Antibody Fv replacements against a bacterial GIY-YIG domain-containing protein

The starting design is an antibody Fv that sits across the C-terminal helices and neighboring strands of a bacterial GIY-YIG domain-containing protein. All structures here are computer models, and every binding outcome is predicted from them rather than measured.

Target: MVYFVYIIQSDKDGSYYIGYTSDLEERVERHNQGRSAFTRSKAPWKLIYQEFFSSKSEAMRRENERKRKKTRAYIDSLVRASRA

Starting design: VH: EVQLVESGGGLVQPGGSLRLSCAASGFTFSNFWMNWVRQAPGKGLEWVGEIRNEVRNYTTHYAESVKGRFTISRDDSKNSLYLQMNSLKTEDTAVYYCARDGGLPRLSPDEDENKAPWGQGTTVTVSS VL: DIVMTQTPLSLSVTPGQPASISCKSSQSLQLDPDLNVVNWVLQKPGQSPQRLIYEASHRSSGVPDRFSGSGSGTDFTLKISRVEAEDVGVYYCMQVLSLPTFGQGTKLEIK

Predicted starting complex, target first:
Amino acid sequence: MVYFVYIIQSDKDGSYYIGYTSDLEERVERHNQGRSAFTRSKAPWKLIYQEFFSSKSEAMRRENERKRKKTRAYIDSLVRASRA
Amino acid sequence: EVQLVESGGGLVQPGGSLRLSCAASGFTFSNFWMNWVRQAPGKGLEWVGEIRNEVRNYTTHYAESVKGRFTISRDDSKNSLYLQMNSLKTEDTAVYYCARDGGLPRLSPDEDENKAPWGQGTTVTVSS
Amino acid sequence: DIVMTQTPLSLSVTPGQPASISCKSSQSLQLDPDLNVVNWVLQKPGQSPQRLIYEASHRSSGVPDRFSGSGSGTDFTLKISRVEAEDVGVYYCMQVLSLPTFGQGTKLEIK
């Protein structure tokens, strides 16, 4: 089973949300359908970063690392590293 | 199979212009940032510039040595990346490579999409 | 710009012997405690570059386990435990923390 750590960015105000899931396309769809109060108020969202793991514990650890450091500069560096 | 194929290189006089193309296949081109990297004869690799994907508004960045003279563009419907080179100088003489990402390959369970492919290169010679 | 400095610039190795290449950056490349955004790239004679190592220490798919990367912050090392004839070429370290930059390259030859 594969797990994804992801970052989505709001088209509405440019804020971002960090999460993990085993089904990335379904989860992004749910955010855009407004299934939580935070993501509902800022839809639509676009996927700007993803990273997959074969271990749930690794994915959760990585998600926590990303959440602790979520600044625009950090996110830009992370996306650049994954896309360069 | 994931492939990048550059074309459009040739001999150009200083001050001239040239347009390079990079044809991509075997992966979802529109998902990726794309890069141009060059290598002067007998020298090392030099990053030239990048173009981001649609979700990052196709934003471009350039090495200082080419800023204002080179323009990167892409056409996602044709799986193609372009480098427009104007006001060429002799120091622009190099083999030019297009490259897809070189960082974190954990983008997909599909191993082919997580490779960091480089094209074969196309040669640009700027001399009088 | 972040400067990447490689040493040595050239080395000649007897087959079966180890090799080690150093790369130092002008700024820390540590994005997270366990994430250093450094790649190692090999260009074999007459070929395009190919990535060997990403995140300082992870081998790309298909790269033999005799290649290993290590380091953190500003100091990084690529090691080949037993050099083979197919390993000849030029090795580059590359940072992707900001606008990418490469080291000067290290030419590896068999003697």

Numbering is sequential along each chain; binder residues are marked heavy or light, and unmarked residues belong to the target. Heavy W33 and heavy E50 meet R80, CDR-H2 covers I48, and CDR-H3 reaches E51, F52, A81 and A84. CDR-L1 lies against R66, K69 and Y74. Each trial modifies the parent sequence, meaning the best design so far.

Trial 1. Light P100S replaces a CDR-L3 proline that grazes R80. The replacement seems to diminish predicted affinity. The variant has no reliable pose, so contacts cannot explain the loss, although proline's rigid ring may help shape the loop.

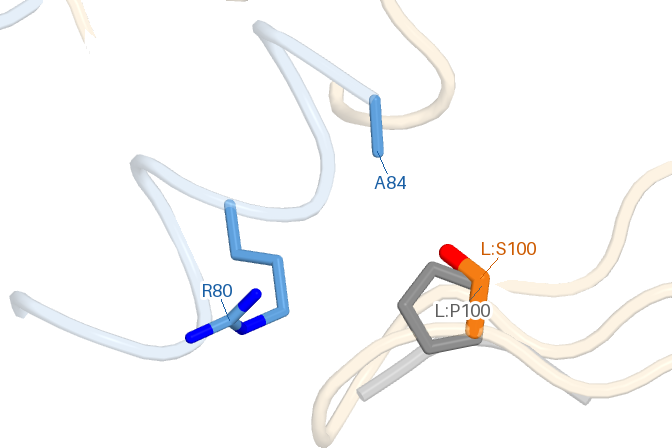
Light P100S is overlaid on the parent pose near R80 and A84, with the old side chain gray, the new one orange and target residues blue. The close-ups each come from a single predicted structure, whose polar contacts are dashed; the discussion ignores those that don't recur across predictions.

Trial 2. Heavy P105L replaces a CDR-H3 proline with no consistent target contact. By prediction, the variant should bind less tightly than the parent sequence. Its placement is uncertain, and any role for this proline is probably in setting loop conformation.

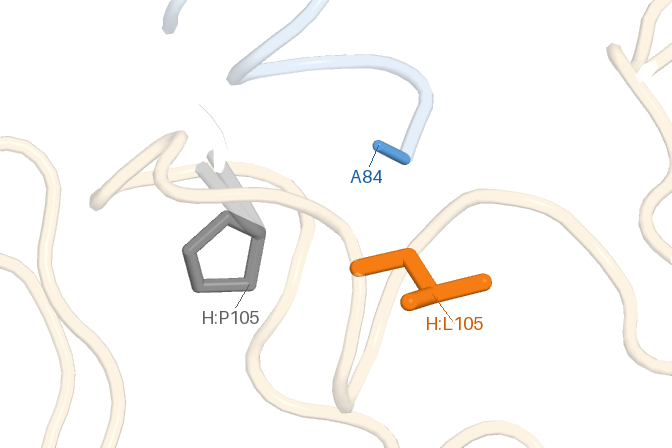
Heavy P105L is overlaid on the parent pose, with A84 drawn.

Trial 3. Light L31N replaces a CDR-L1 leucine that rests against Y74, S77 and L78 and makes a backbone hydrogen bond to K69. For this variant, we'd expect weaker binding than for the parent sequence. No dependable pose emerges; a polar amide is probably a poor substitute on this largely hydrophobic patch.

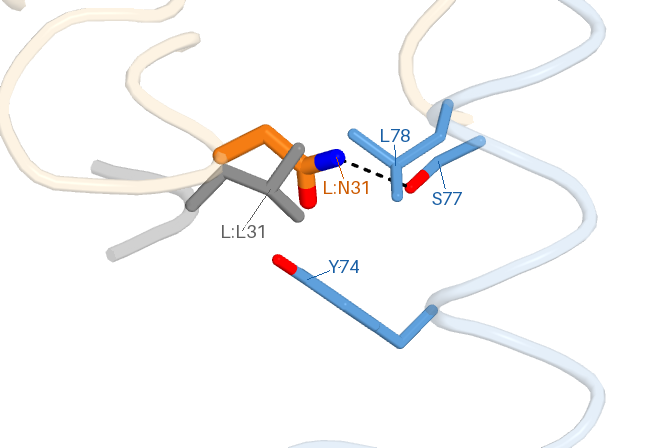
Light L31N is shown with Y74, S77 and L78.

Trial 4. Heavy L104Y puts tyrosine in place of a CDR-H3 leucine that contacts A81. Predicted binding resembles that of the parent sequence, which is retained. The tyrosine only brushes Y49, suggesting that the larger ring adds little useful packing.

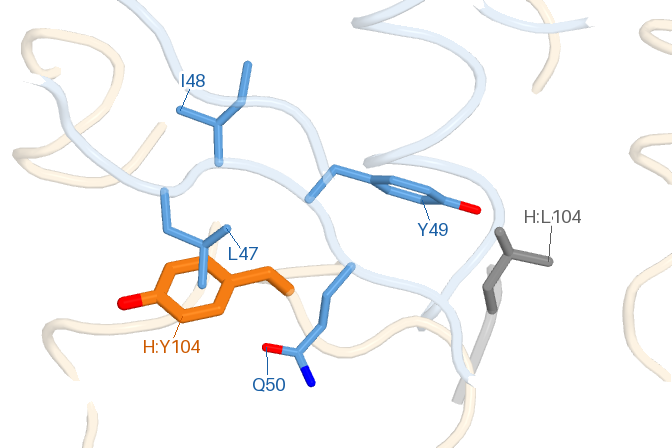
Heavy L104Y is shown with L47, I48, Y49 and Q50, with the parent overlaid on the new pose.

Trial 5. Light L31E exchanges the leucine lying on Y74, S77 and L78 for glutamate. Judged against the parent sequence, it confers diminished predicted binding. The pose is unresolved, but the losses with both asparagine and glutamate suggest that this site prefers a nonpolar side chain.

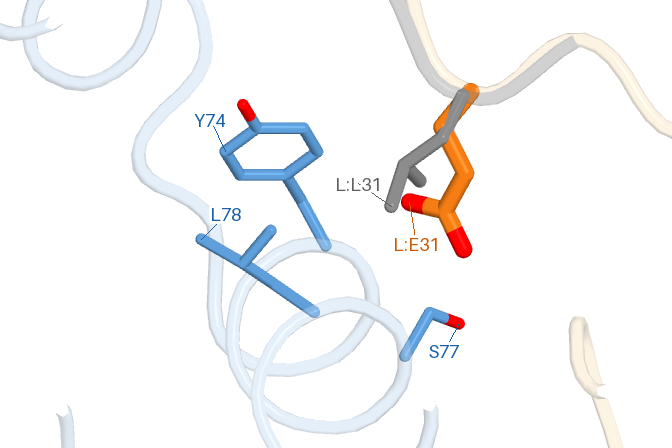
Light L31E is overlaid on the parent pose beside Y74, S77 and L78.

Trial 6. Light D32E lengthens a CDR-L1 aspartate that forms salt bridges with R66 and K69, contacts and hydrogen-bonds to Y74, and lies near the like-charged E65. The replacement seems to lower computed affinity. The variant cannot be placed reliably. Since charge is conserved, the extra methylene may push the carboxylate out of register with its partners.

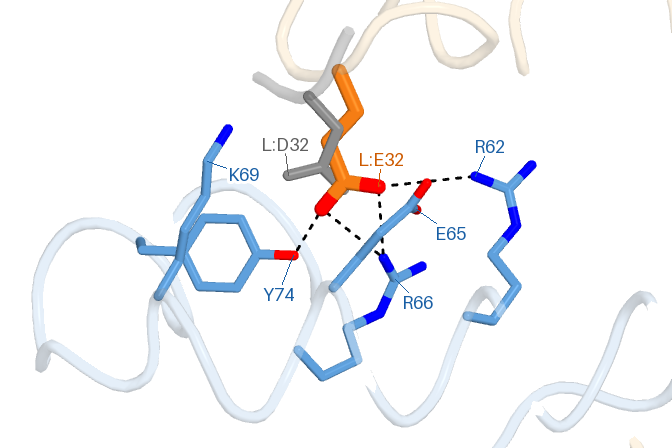
Light D32E is shown with R62, E65, R66, K69 and Y74.

Trial 7. Heavy G103V and heavy L107F enlarge two CDR-H3 residues: the glycine grazes A81, and the leucine skims Q50, F52 and S82. In the model, this variant should bind more tightly than the parent sequence, and both replacements are carried forward. The valine lightly touches S82 and R83, while the phenylalanine packs against Y49, E51 and S82. Heavy D101 gains a salt bridge with R83, and light D32 is no longer close to E65. Fuller packing plausibly helps, but neither replacement can be credited alone from this trial.

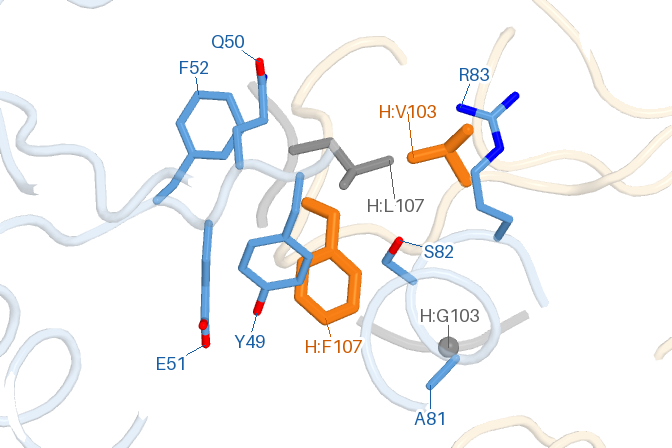
Heavy G103V and heavy L107F are shown with Y49 through F52 and A81 through R83.

Trial 8. Heavy G102S and heavy S108T alter a CDR-H3 glycine that shares a backbone hydrogen bond with A84 and a serine that brushes F52. We'd expect binding to be weaker than that of the parent sequence. The threonine still brushes F52, but the new serine loses the A84 bond and only grazes R83. Light D32 again nears E65, and light D34 loses a salt bridge with R62. Glycine may permit a backbone geometry that serine disfavors, although the two effects are not separated.

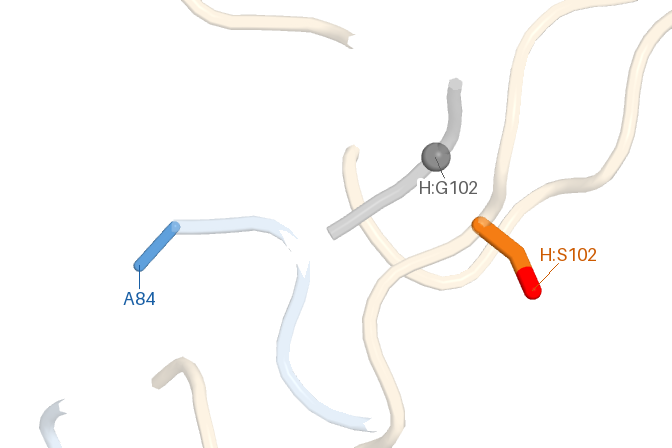
Heavy G102S is shown with A84.

Trial 9. Heavy E50D and heavy R56K change two CDR-H2 residues: the glutamate pairs with R80, while the arginine hydrogen-bonds to Q9 and lies on I48. Predicted binding trails that of the parent sequence by a wide margin. The aspartate keeps the R80 salt bridge, and the lysine keeps the I48 contact but loses the Q9 bond. These modest changes do not explain so large a drop, and neither replacement can be singled out.

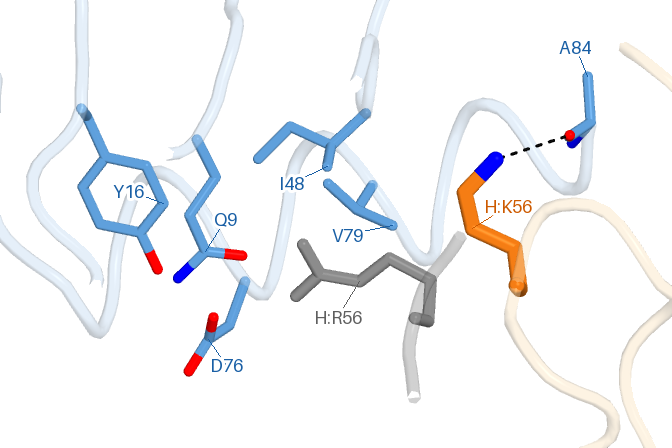
Heavy R56K is shown with Q9, Y16, I48, D76, V79 and A84.

Trial 10. Heavy R56F substitutes phenylalanine for the arginine that contacts Q9 and I48. Judged against the parent sequence, it confers improved predicted binding and is carried forward. The ring lies on I48 and V79; light D32 regains packing against Y74, while heavy V55 loses its packing against I48. Covering this hydrophobic patch apparently outweighs giving up the Q9 hydrogen bond.

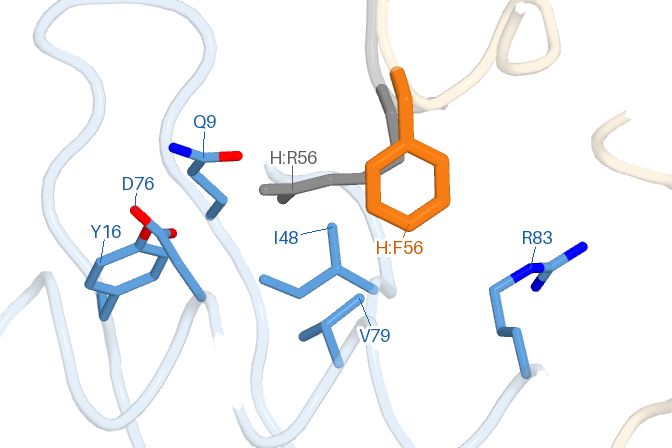
Heavy R56F is shown with Q9, Y16, I48, D76, V79 and R83.

Trial 11. Heavy D101L replaces a CDR-H3 aspartate that rests against R83 and forms a salt bridge with it. The replacement seems to enhance predicted affinity and joins the parent sequence. The leucine packs against A84 and shares a backbone hydrogen bond with it. Heavy W33 gains contact with A84 and a backbone bond with R83, and heavy V55 returns to I48. Heavy L104 loses a backbone bond with S82, and heavy F107 leaves Y49 and E51. The target's terminal residues may settle better against a nonpolar neighbor.

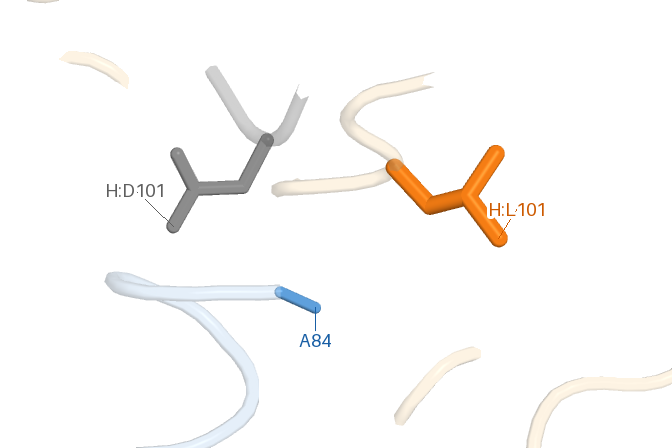
Heavy D101L is shown with A84, with the parent overlaid on the new pose.

Trial 12. Heavy F107L restores leucine where phenylalanine now contacts Q50 and R83 and makes a backbone hydrogen bond to Q50. As modelled, the variant should bind less tightly than the parent sequence. Leucine keeps the hydrogen bond but not the packing, and heavy F56 loses contact with R83. Heavy V55 gains a backbone bond to K46 and light V96 meets A81, apparently without compensating. The aromatic ring therefore seems to contribute in its own right.

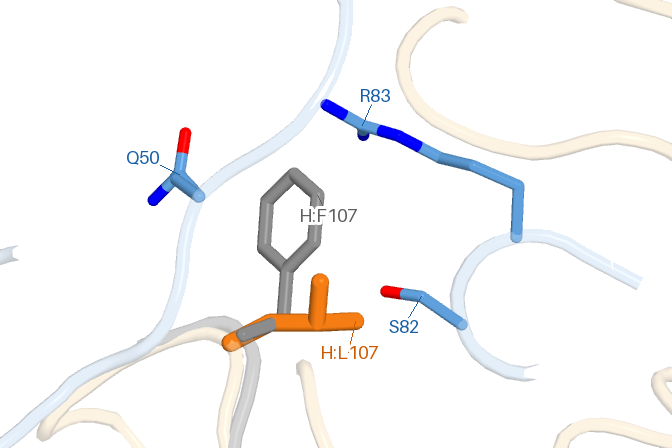
Heavy F107L is shown with Q50, S82 and R83.

Trial 13. Heavy V103P replaces the CDR-H3 valine whose backbone hydrogen-bonds to that of A81. We'd expect binding to be far weaker than that of the parent sequence. Proline rests on S82, and the A81 bond disappears. Heavy F107 trades its Q50 bond for packing against Y49 and E51, heavy V55 trades I48 packing for a K46 backbone bond, and heavy F56 leaves R83. Proline lacks an amide hydrogen and restricts the backbone, which probably disrupts the loop's fit.

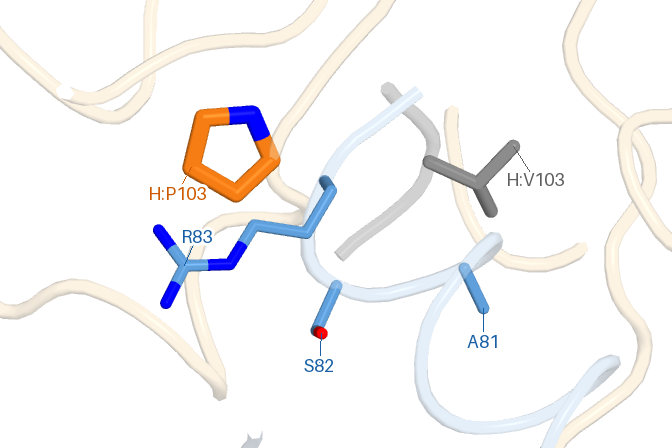
Heavy V103P is shown with A81, S82 and R83, with the parent overlaid on the new pose.

Trial 14. Light L97Y replaces a CDR-L3 leucine that makes a backbone hydrogen bond to S77. It seems to leave predicted affinity intact, and the parent sequence stands. Tyrosine keeps the same bond, which presumably depends little on the side chain.

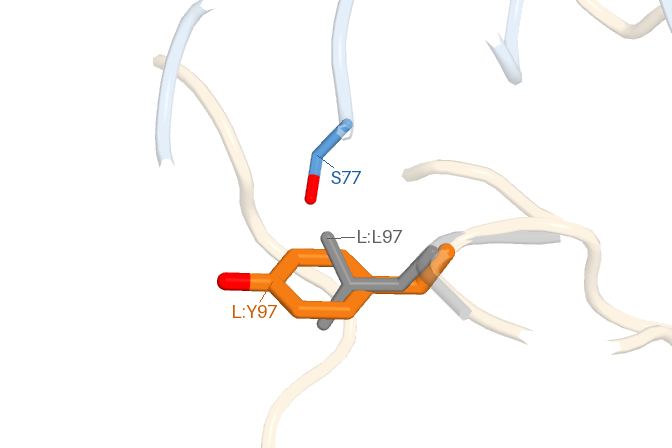
Light L97Y is shown with S77.

Trial 15. Light L99I exchanges a CDR-L3 leucine at the fringe of R80 for its isomer. By prediction, the variant should bind about as well as the parent sequence, which is kept. Isoleucine also just reaches R80, so branching probably matters little here.

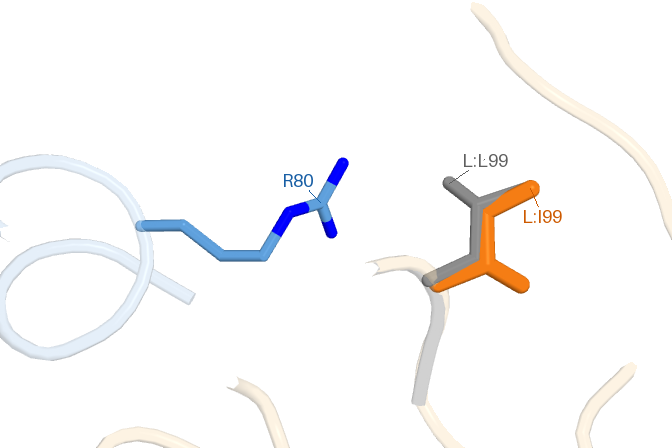
Light L99I is shown with R80.

The best design overall comes from trial 11 and carries heavy R56F, heavy D101L, heavy G103V and heavy L107F. Its interface is modelled with confidence, and its predicted binding is far better than that of the starting design.

Final design: VH: EVQLVESGGGLVQPGGSLRLSCAASGFTFSNFWMNWVRQAPGKGLEWVGEIRNEVFNYTTHYAESVKGRFTISRDDSKNSLYLQMNSLKTEDTAVYYCARLGVLPRFSPDEDENKAPWGQGTTVTVSS VL: DIVMTQTPLSLSVTPGQPASISCKSSQSLQLDPDLNVVNWVLQKPGQSPQRLIYEASHRSSGVPDRFSGSGSGTDFTLKISRVEAEDVGVYYCMQVLSLPTFGQGTKLEIK

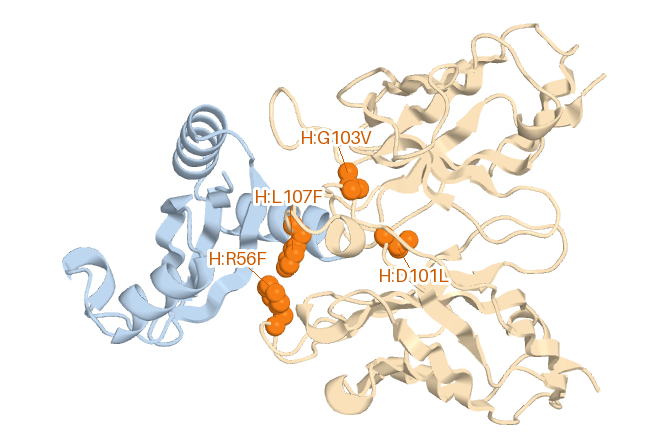
The final complex shows the target in pale blue, the binder in pale orange and side chains that differ from the start as orange spheres.

Against this target, the predictions favor hydrophobic packing around the C-terminal end and adjacent strand: phenylalanine at heavy 56 for I48, V79 and R83, phenylalanine at heavy 107 for Q50 and R83, and leucine at heavy 101 for A84. Heavy W33, never varied, covers V79, R80, R83 and A84, while heavy 101 through 104 make backbone hydrogen bonds to A81 or A84. The favored design also keeps a nonpolar light L31 on Y74 and L78, a short acidic light D32 by R66 and K69, and heavy E50 paired with R80. Heavy 104, light 97 and light 99 tolerate the replacements tried. The predictions disfavor proline at heavy 103, polar residues at light 31, a longer acid at light 32, and loss of heavy P105 or light P100. They also disfavor the pairs heavy E50D/R56K and heavy G102S/S108T, conservative as those appear.